# Reshaping a minibinder, side chain by side chain

The target is a DUF1934 domain-containing protein from Candidatus Avoscillospira.

Target sequence: MKRPVFISLKGTQAYGREEPESIELLTQGTMTGRNGKYAISYEETELTGNAGVTTTFLILNPSRVVLTREGAVRSRMVFAEGIKDESFYDLGFGSLLIGICAQKIEVELGENGGRLHIDYTVEIEQSMSSRNSYEITITPLEEGIPCEEPTEK

Starting binder: SEEEKELTEKLYRIILKGIYKGSPPKAGEELKKLLEKYNKKNPDKSDSEFFKYLKKLLKKRFK

Predicted complex (target, then binder):
């Protein structure tokens, strides 16, 4: 069930205004899962500032995705469509209350890869602070895979 | 004030970038750099008092 994939990720963040910031990432990783539950994982690089970090998008169902980072940093974001997920964000010298409000989650994944889209907002101390998105396209790494299977099929 | 407005924008960007990239320790490091600058201007304030000031600024809309 674990398969190599090509991952195209575009993330955007707009802070209250017309100050868009985007990250575009083209990388290789893995996809595992079936029946609407998937895990998409890849290694971060210096391009994102997270070298030594493994990032995983865990799709639990069409309205619930968990984003984790493990390695040099550890973090977790819960996207639950229509539900605010609140947690404390530890800065070392104090903690901030952070709310993640997923406005829309679209999961269009199958055996040939597909697409994951998340629109969400971030609240800092219960004040809406940014509008964010993730757009992820998954393509199988099937180049060089034999086109012919044995006739015994 | 204009100085507080500029500081508030920096704080928001640091925190939001940390959340967006999933790097809480890096966001904390950058905020500590601002804390160090703040302490030089306000040497009698503790980290707790600065944190209260930080939260006050985050709740204000300077624009």
């Amino acid at each position: 069930m674990k398969r190599p994939v090509f991952i195209s990720l575009k993330g955007t963040q707009a802070y209250g205004r017309e100050e868009p910031e985007s990250i575009e990432l083209l990388t290789q990783g893995t996809m595992t899962g079936r029946n609407g539950k998937y895990a998409i994982s890849y290694e971060e690089t210096e391009l994102t500032g997270n070298a030594g970090v493994t990032t995983t998008f865990l799709i639990l169902n069409p309205s619930r995705v968990v984003l984790t980072r493990e390695g040099a940093v550890r973090s977790r974001m819960v996207f639950a469509e229509g539900i605010k997920d609140e947690s404390f964000y530890d800065l070392g010298f104090g903690s901030l209350l952070i709310g993640i409000c997923a406005q829309k989650i679209e999961v269009e994944l199958g055996e040939n890869g597909g697409r994951l889209h998340i629109d969400y907002t971030v609240e800092i101390e219960q004040s809406m602070s940014s509008r964010n998105s993730y757009e992820i396209t998954i393509t199988p790494l099937e180049e060089g895979i034999p086109c012919e299977e044995p006739t015994e099929k | 004030s204009e100085e507080e407005k500029e500081l508030t924008e920096k704080l928001y960007r640091i925190i939001l970038k940390g959340i967006y990239k999933g790097s809480p320790p890096k966001a904390g490091e950058e905020l500590k750099k601002l804390l160090e600058k703040y302490n030089k201007k306000n040497p009698d304030k503790s980290d707790s008092e600065f944190f209260k000031y930080l939260k006050k600024l985050l709740k204000k809309r300077f624009k």

Nothing here is measured: every structure and outcome is a computer prediction.

## Helix 1 and the target's strands

Should Arg13His/Lys63Glu be avoided?

Prediction: Not necessarily; modelled binding is about the same.

In binder helix 1, His13 rests against the target's Tyr15, whereas arginine has no lasting partner. Position 63, at the binder's tail, makes no stable contact either way. Contacts also shift around binder residues 20 to 22, with no net benefit, so the starting design remains the running best.

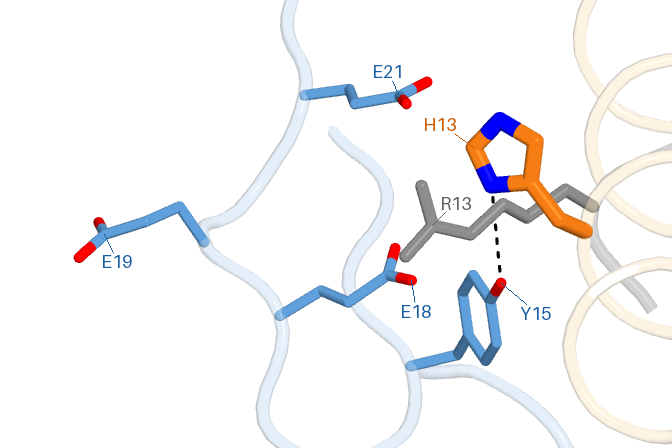
Arg13His, with the old side chain gray, the new one orange, and target residues including Tyr15 and Glu18 blue. Each close-up shows one of several predicted models, with close polar atoms joined by dashes; the text counts only contacts that most of the models share.

Claim: the Leu16His/Lys32Met variant binds better than the running best. Agree or disagree?

Prediction: Disagree; it is expected to bind worse.

Binder Leu16 nestles among the target's Tyr15, Val122, Ile124, Ser129 and Ser130. Histidine keeps these neighbors and adds a hydrogen bond to Ser130, but its polar ring may suit this partly greasy site poorly. On helix 2, Met32 meets target Phe93 just as lysine does.

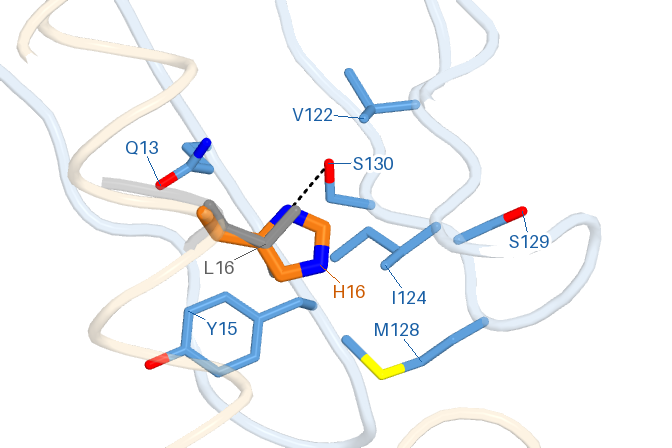
Leu16His among target Tyr15, Val122, Ile124 and Ser130.

Would you keep the Leu16Tyr/Leu31Arg variant or drop it?

Prediction: Drop it; computed binding suffers.

This complex cannot be modelled reliably, so its contacts are unknown. Binder Leu31, on helix 2, ordinarily lies against target Leu91 and Phe93. A charge there could be costly, as could a hydroxyl near target Val122 and Ile124.

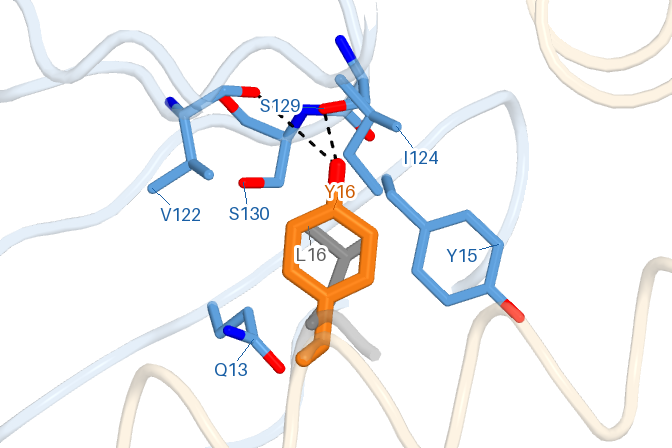
Leu16Tyr with target Tyr15, Val122 and Ile124.

Should Leu16Phe/Tyr20Phe be avoided?

Prediction: No, it boosts predicted binding and becomes the running best.

Binder Phe16 retains leucine's contacts, including a backbone hydrogen bond to target Gln13, and adds packing against Gln13 and Met128. Binder Phe20 gives up tyrosine's hydrogen bonds and its contact with target Tyr134, yet still covers Gly11, Thr12, Gln13 and Ile23 and now reaches Glu21 and Ser22. Broad nonpolar rings seem to suit these strands, though neither swap can take the credit alone.

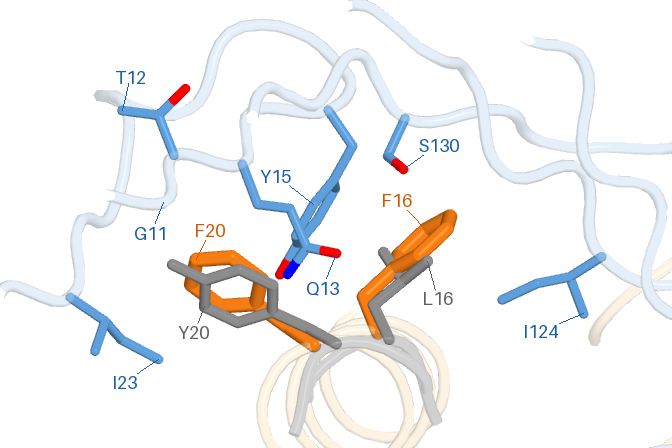
Leu16Phe/Tyr20Phe beside target Gln13, Tyr15, Ile23 and Ile124.

## The target's Phe93 loop and nearby strands

Claim: Leu31Phe/Phe51Tyr improves on the running best. Agree or disagree?

Prediction: Disagree; modelled binding is weaker.

Binder Phe31 keeps leucine's partners, target Leu91 and Phe93. On helix 3, Tyr51 gains a hydrogen bond to the backbone of target Ser95 and loses touch with Leu96. Other helix 3 contacts appear too, so the contacts offer no clear explanation.

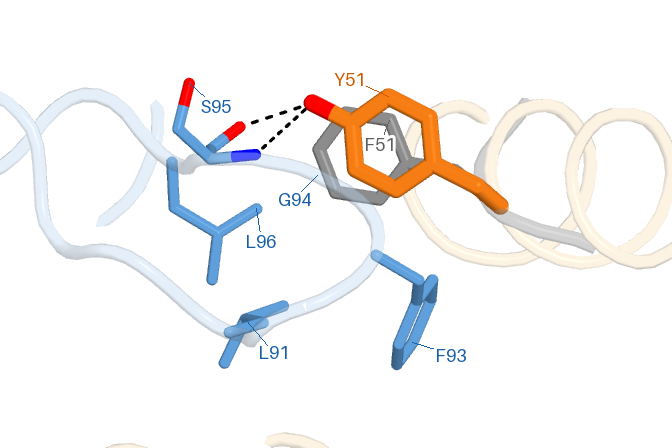
Phe51Tyr alongside target Phe93, Gly94, Ser95 and Leu96.

Would you keep or drop Tyr12Met/Leu31Ala?

Prediction: Drop it; expected binding falls sharply.

Binder Met12, on helix 1, touches target Ile124 and Met128 as tyrosine does. Binder Ala31 still meets target Phe93 but no longer reaches Leu91, and helix 3 loses contacts with Ser95 and Leu96. Shrinking both side chains probably loosens the fit.

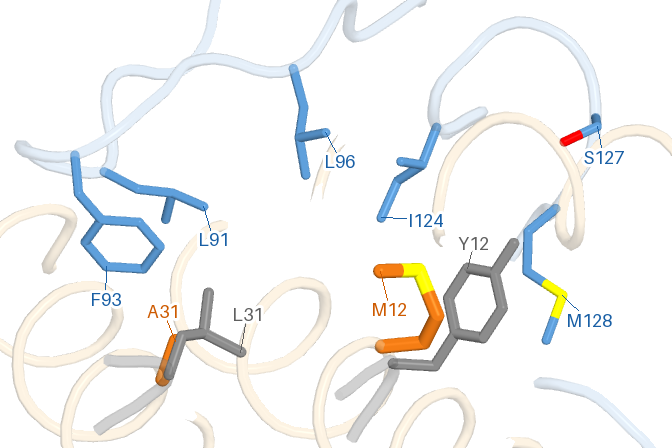
Tyr12Met/Leu31Ala with target Leu91, Phe93, Ile124 and Met128.

Is Tyr12Ser/Lys55Arg one to avoid?

Prediction: Yes, computed binding drops steeply.

Binder Ser12 leaves target Ile124 and Met128 for Tyr15 and hydrogen bonds with Gln13. Binder Ile19 also loses target Val122 and Ile124, while Arg55 on helix 3 preserves the salt bridge to target Glu125. The Tyr12 ring may help seat helix 1 on the hydrophobic patch.

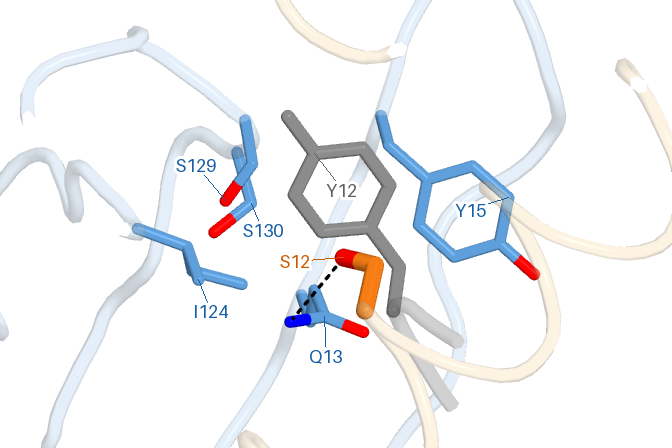
Tyr12Ser near target Gln13, Tyr15 and Ile124, with the old binder laid onto the new pose.

Claim: Ile19Leu/Phe20Ser makes a better binder than the running best. Agree or disagree?

Prediction: Disagree; it is predicted to bind far worse.

Binder Leu19 keeps packing against target Tyr89 and Ile98 but loses Val122, Ile124 and the backbone hydrogen bond to Tyr89. Binder Ser20 only grazes target Arg69 and Tyr134, abandoning the strand surface that phenylalanine covers. Together, these losses plausibly weaken the grip of helix 1.

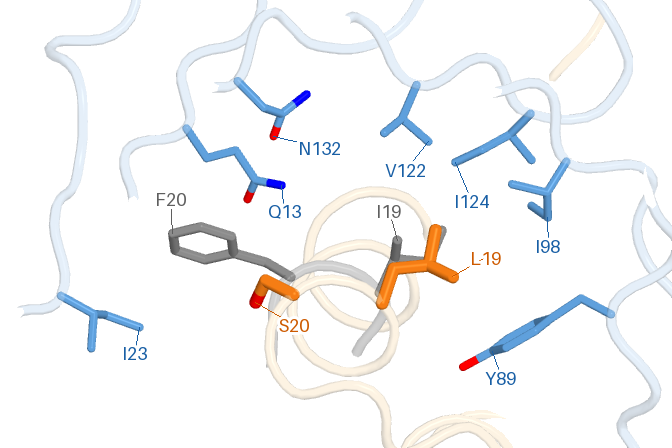
Ile19Leu/Phe20Ser with target Ile23, Tyr89, Ile98 and Val122.

Would you keep the Lys32Arg/Leu54Lys variant or drop it?

Prediction: Drop it; modelled binding suffers badly.

No trustworthy arrangement of the complex emerges. In the running best, binder Lys32 leans on target Phe93, and binder Leu54 just brushes target Phe93 and Leu96. Lysine at 54 might put a charge in greasy surroundings or disturb the binder's own fold.

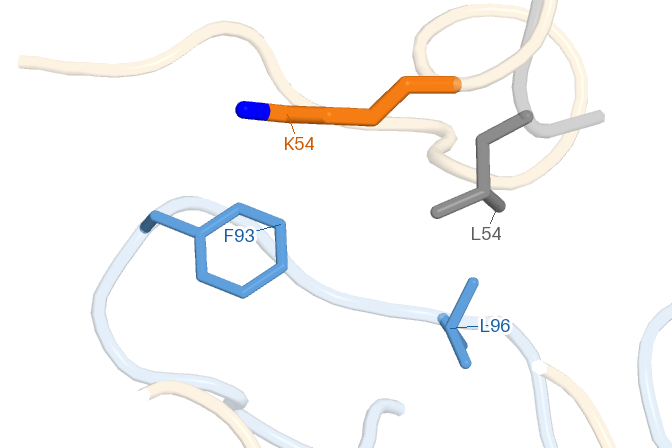
Leu54Lys with target Phe93 and Leu96.

## Helix 3, the start of helix 2 and the strand face

Should Leu58Phe/Lys59Asn be avoided?

Prediction: Yes, expected binding is much weaker.

On binder helix 3, Phe58 meets target Leu96, as leucine does. Binder Asn59 loses lysine's light contact with target Glu125 and Ser127. Removing a positive charge near a glutamate may hurt, but these modest changes hardly explain so large a drop.

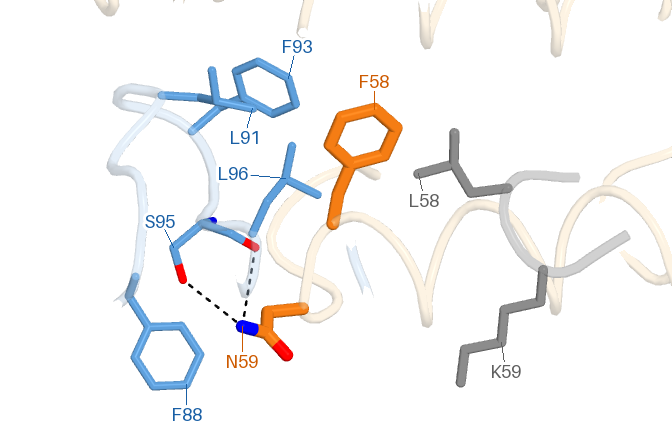
Leu58Phe/Lys59Asn with target Phe93, Ser95 and Leu96, the old binder overlaid on the new pose.

Claim: Pro24Asp/Leu58Met beats the running best. Agree or disagree?

Prediction: Disagree; it binds worse in the model.

At the start of binder helix 2, Asp24 keeps proline's packing against target Tyr89 and adds a hydrogen bond to it, while binder Gly18 and Ile19 lose theirs. Binder Met58 reaches target Ile124 as well as Leu96. The cost of partly shielding aspartate's charge from water may outweigh the gains.

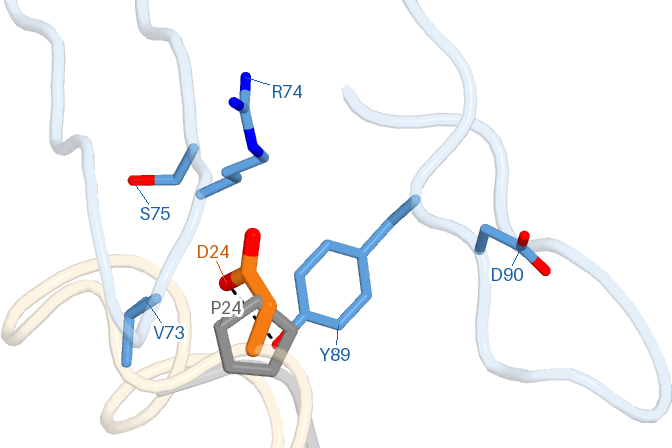
Pro24Asp near target Ser75, Tyr89 and Asp90.

Would you keep or drop Pro24Leu/Phe51Ile?

Prediction: Keep it; computed binding improves, making this the running best.

Binder Leu24 spans target Tyr89 and Leu91, extending proline's nonpolar contact. Binder Ile51 holds target Phe93 and Gly94 but releases Ser95 and Leu96, while binder Phe50 and Leu54 settle against Phe93. The backbone hydrogen bonds to target Tyr89 vanish here too, suggesting that a snug hydrophobic fit around the loop matters more. Either swap could be responsible.

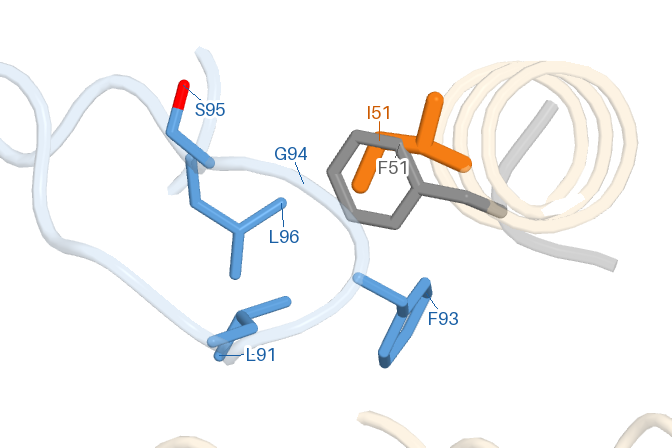
Phe51Ile beside target Phe93, Gly94 and Leu96.

Is Phe16Thr/Leu58Tyr one to avoid?

Prediction: Yes, predicted binding plunges.

Binder Thr16 retains the backbone hydrogen bond to target Gln13 but none of phenylalanine's packing, including that with Tyr15, Val122 and Ile124. Binder Tyr58 presses on target Ile124, which leucine only skims. The emptied site around position 16 is a likely cause, though tyrosine may contribute.

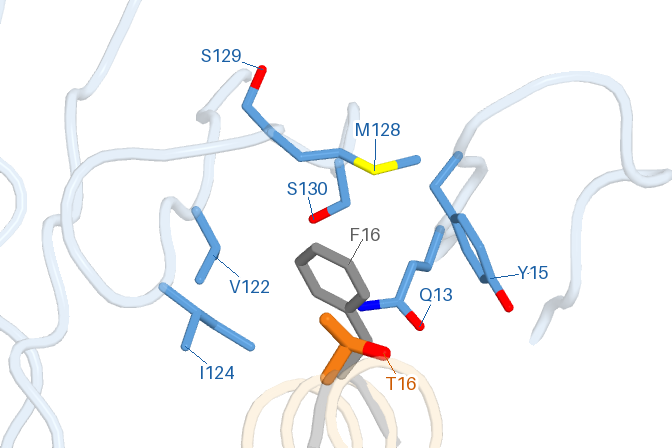
Phe16Thr among target Gln13, Tyr15, Val122 and Ile124.

Claim: the Gly22Ser/Gly28Leu variant outperforms the running best. Agree or disagree?

Prediction: Disagree; it is expected to bind much worse.

Ser22, in the binder loop after helix 1, stays at the fringe of the interface, as glycine does. Leu28 on helix 2 makes firmer contact with target Leu91, but helix 3 loses contacts with target Phe93 and Gly94 and a salt bridge to Glu125. The glycines may allow a tight turn or close packing that larger residues disrupt.

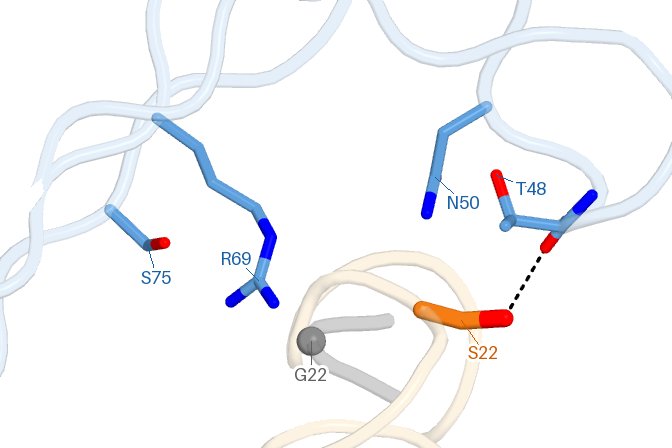
Gly22Ser near target Asn50, Arg69 and Ser75.

Would you keep the Pro25Leu/Phe50Asn variant or drop it?

Prediction: Keep it; modelled binding strengthens, and it becomes the running best.

Binder Pro25 scarcely reaches target Leu91, whereas Leu25 lies against both Asp90 and Leu91. On helix 3, the binder's Asn50 maintains phenylalanine's contact with target Phe93. Fuller coverage of the target loop may explain the gain, but the swaps are not tested separately.

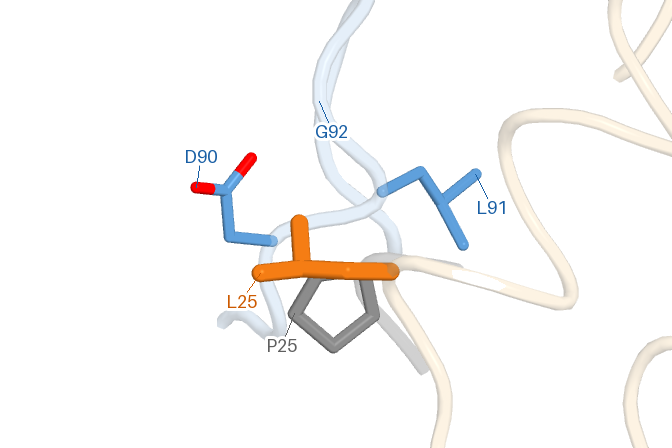
Pro25Leu beside target Asp90, Leu91 and Gly92.

Should Tyr12Met/Leu58Phe be avoided?

Prediction: Yes, computed binding falls a long way.

Binder Met12 keeps target Met128 but trades Ile124 for Tyr15. Binder Phe58 moves onto target Ile124 and Met128, replacing leucine's glancing contacts, and neighboring Lys59 loses its salt bridge to target Glu125. The bulkier residue may shift helix 3, although both swaps also appear in earlier variants that fare badly.

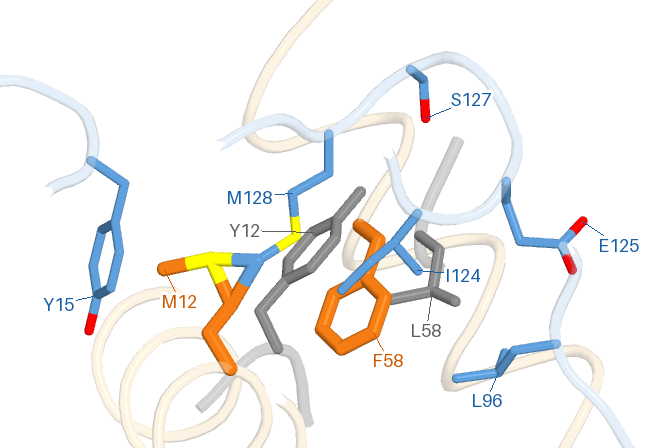
Tyr12Met/Leu58Phe with target Tyr15, Ile124, Glu125 and Met128.

## The whole interface

The best design overall carries Leu16Phe/Tyr20Phe/Pro24Leu/Pro25Leu/Phe50Asn/Phe51Ile. It is predicted to bind far better than the start, with a confidently modelled interface.

Final binder: SEEEKELTEKLYRIIFKGIFKGSLLKAGEELKKLLEKYNKKNPDKSDSENIKYLKKLLKKRFK

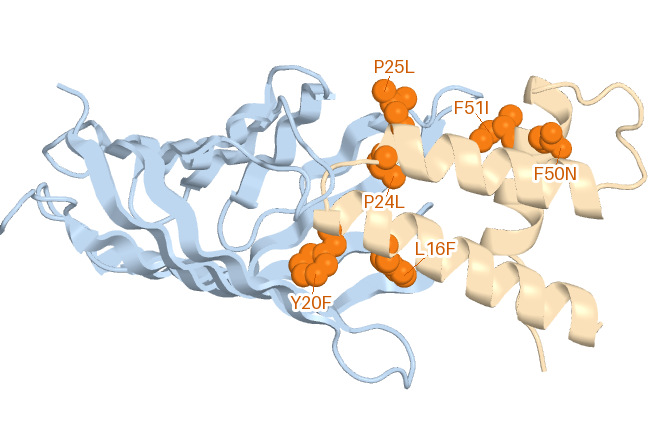
The final complex, with the target pale blue, the binder pale orange and side chains that differ from the start as orange spheres.

Because the swaps come in pairs, preferences at single positions are inferences. Along the target's strands, the predictions favor a large, mostly nonpolar face on binder helix 1. Binder Tyr12, Ile15, Phe16 and Ile19 gather around target Ile124, while binder Phe20 covers target Gly11 to Gln13 and Ile23.

Around the target's Tyr89, Leu91 and Phe93, they favor aliphatic side chains: leucines at binder positions 24, 25 and 31 and isoleucine at 51, with asparagine tolerated at 50. Binder Lys55 and Lys59 supply positive charge for target Glu125.

The predictions argue against losing the rings at binder positions 12, 16 and 20, placing polar groups at 16, or putting charges at 24, 31 or 54. They also favor leaving Gly22, Gly28 and Leu58 alone. Above all, they favor well-fitted hydrophobic packing, even at the price of a hydrogen bond.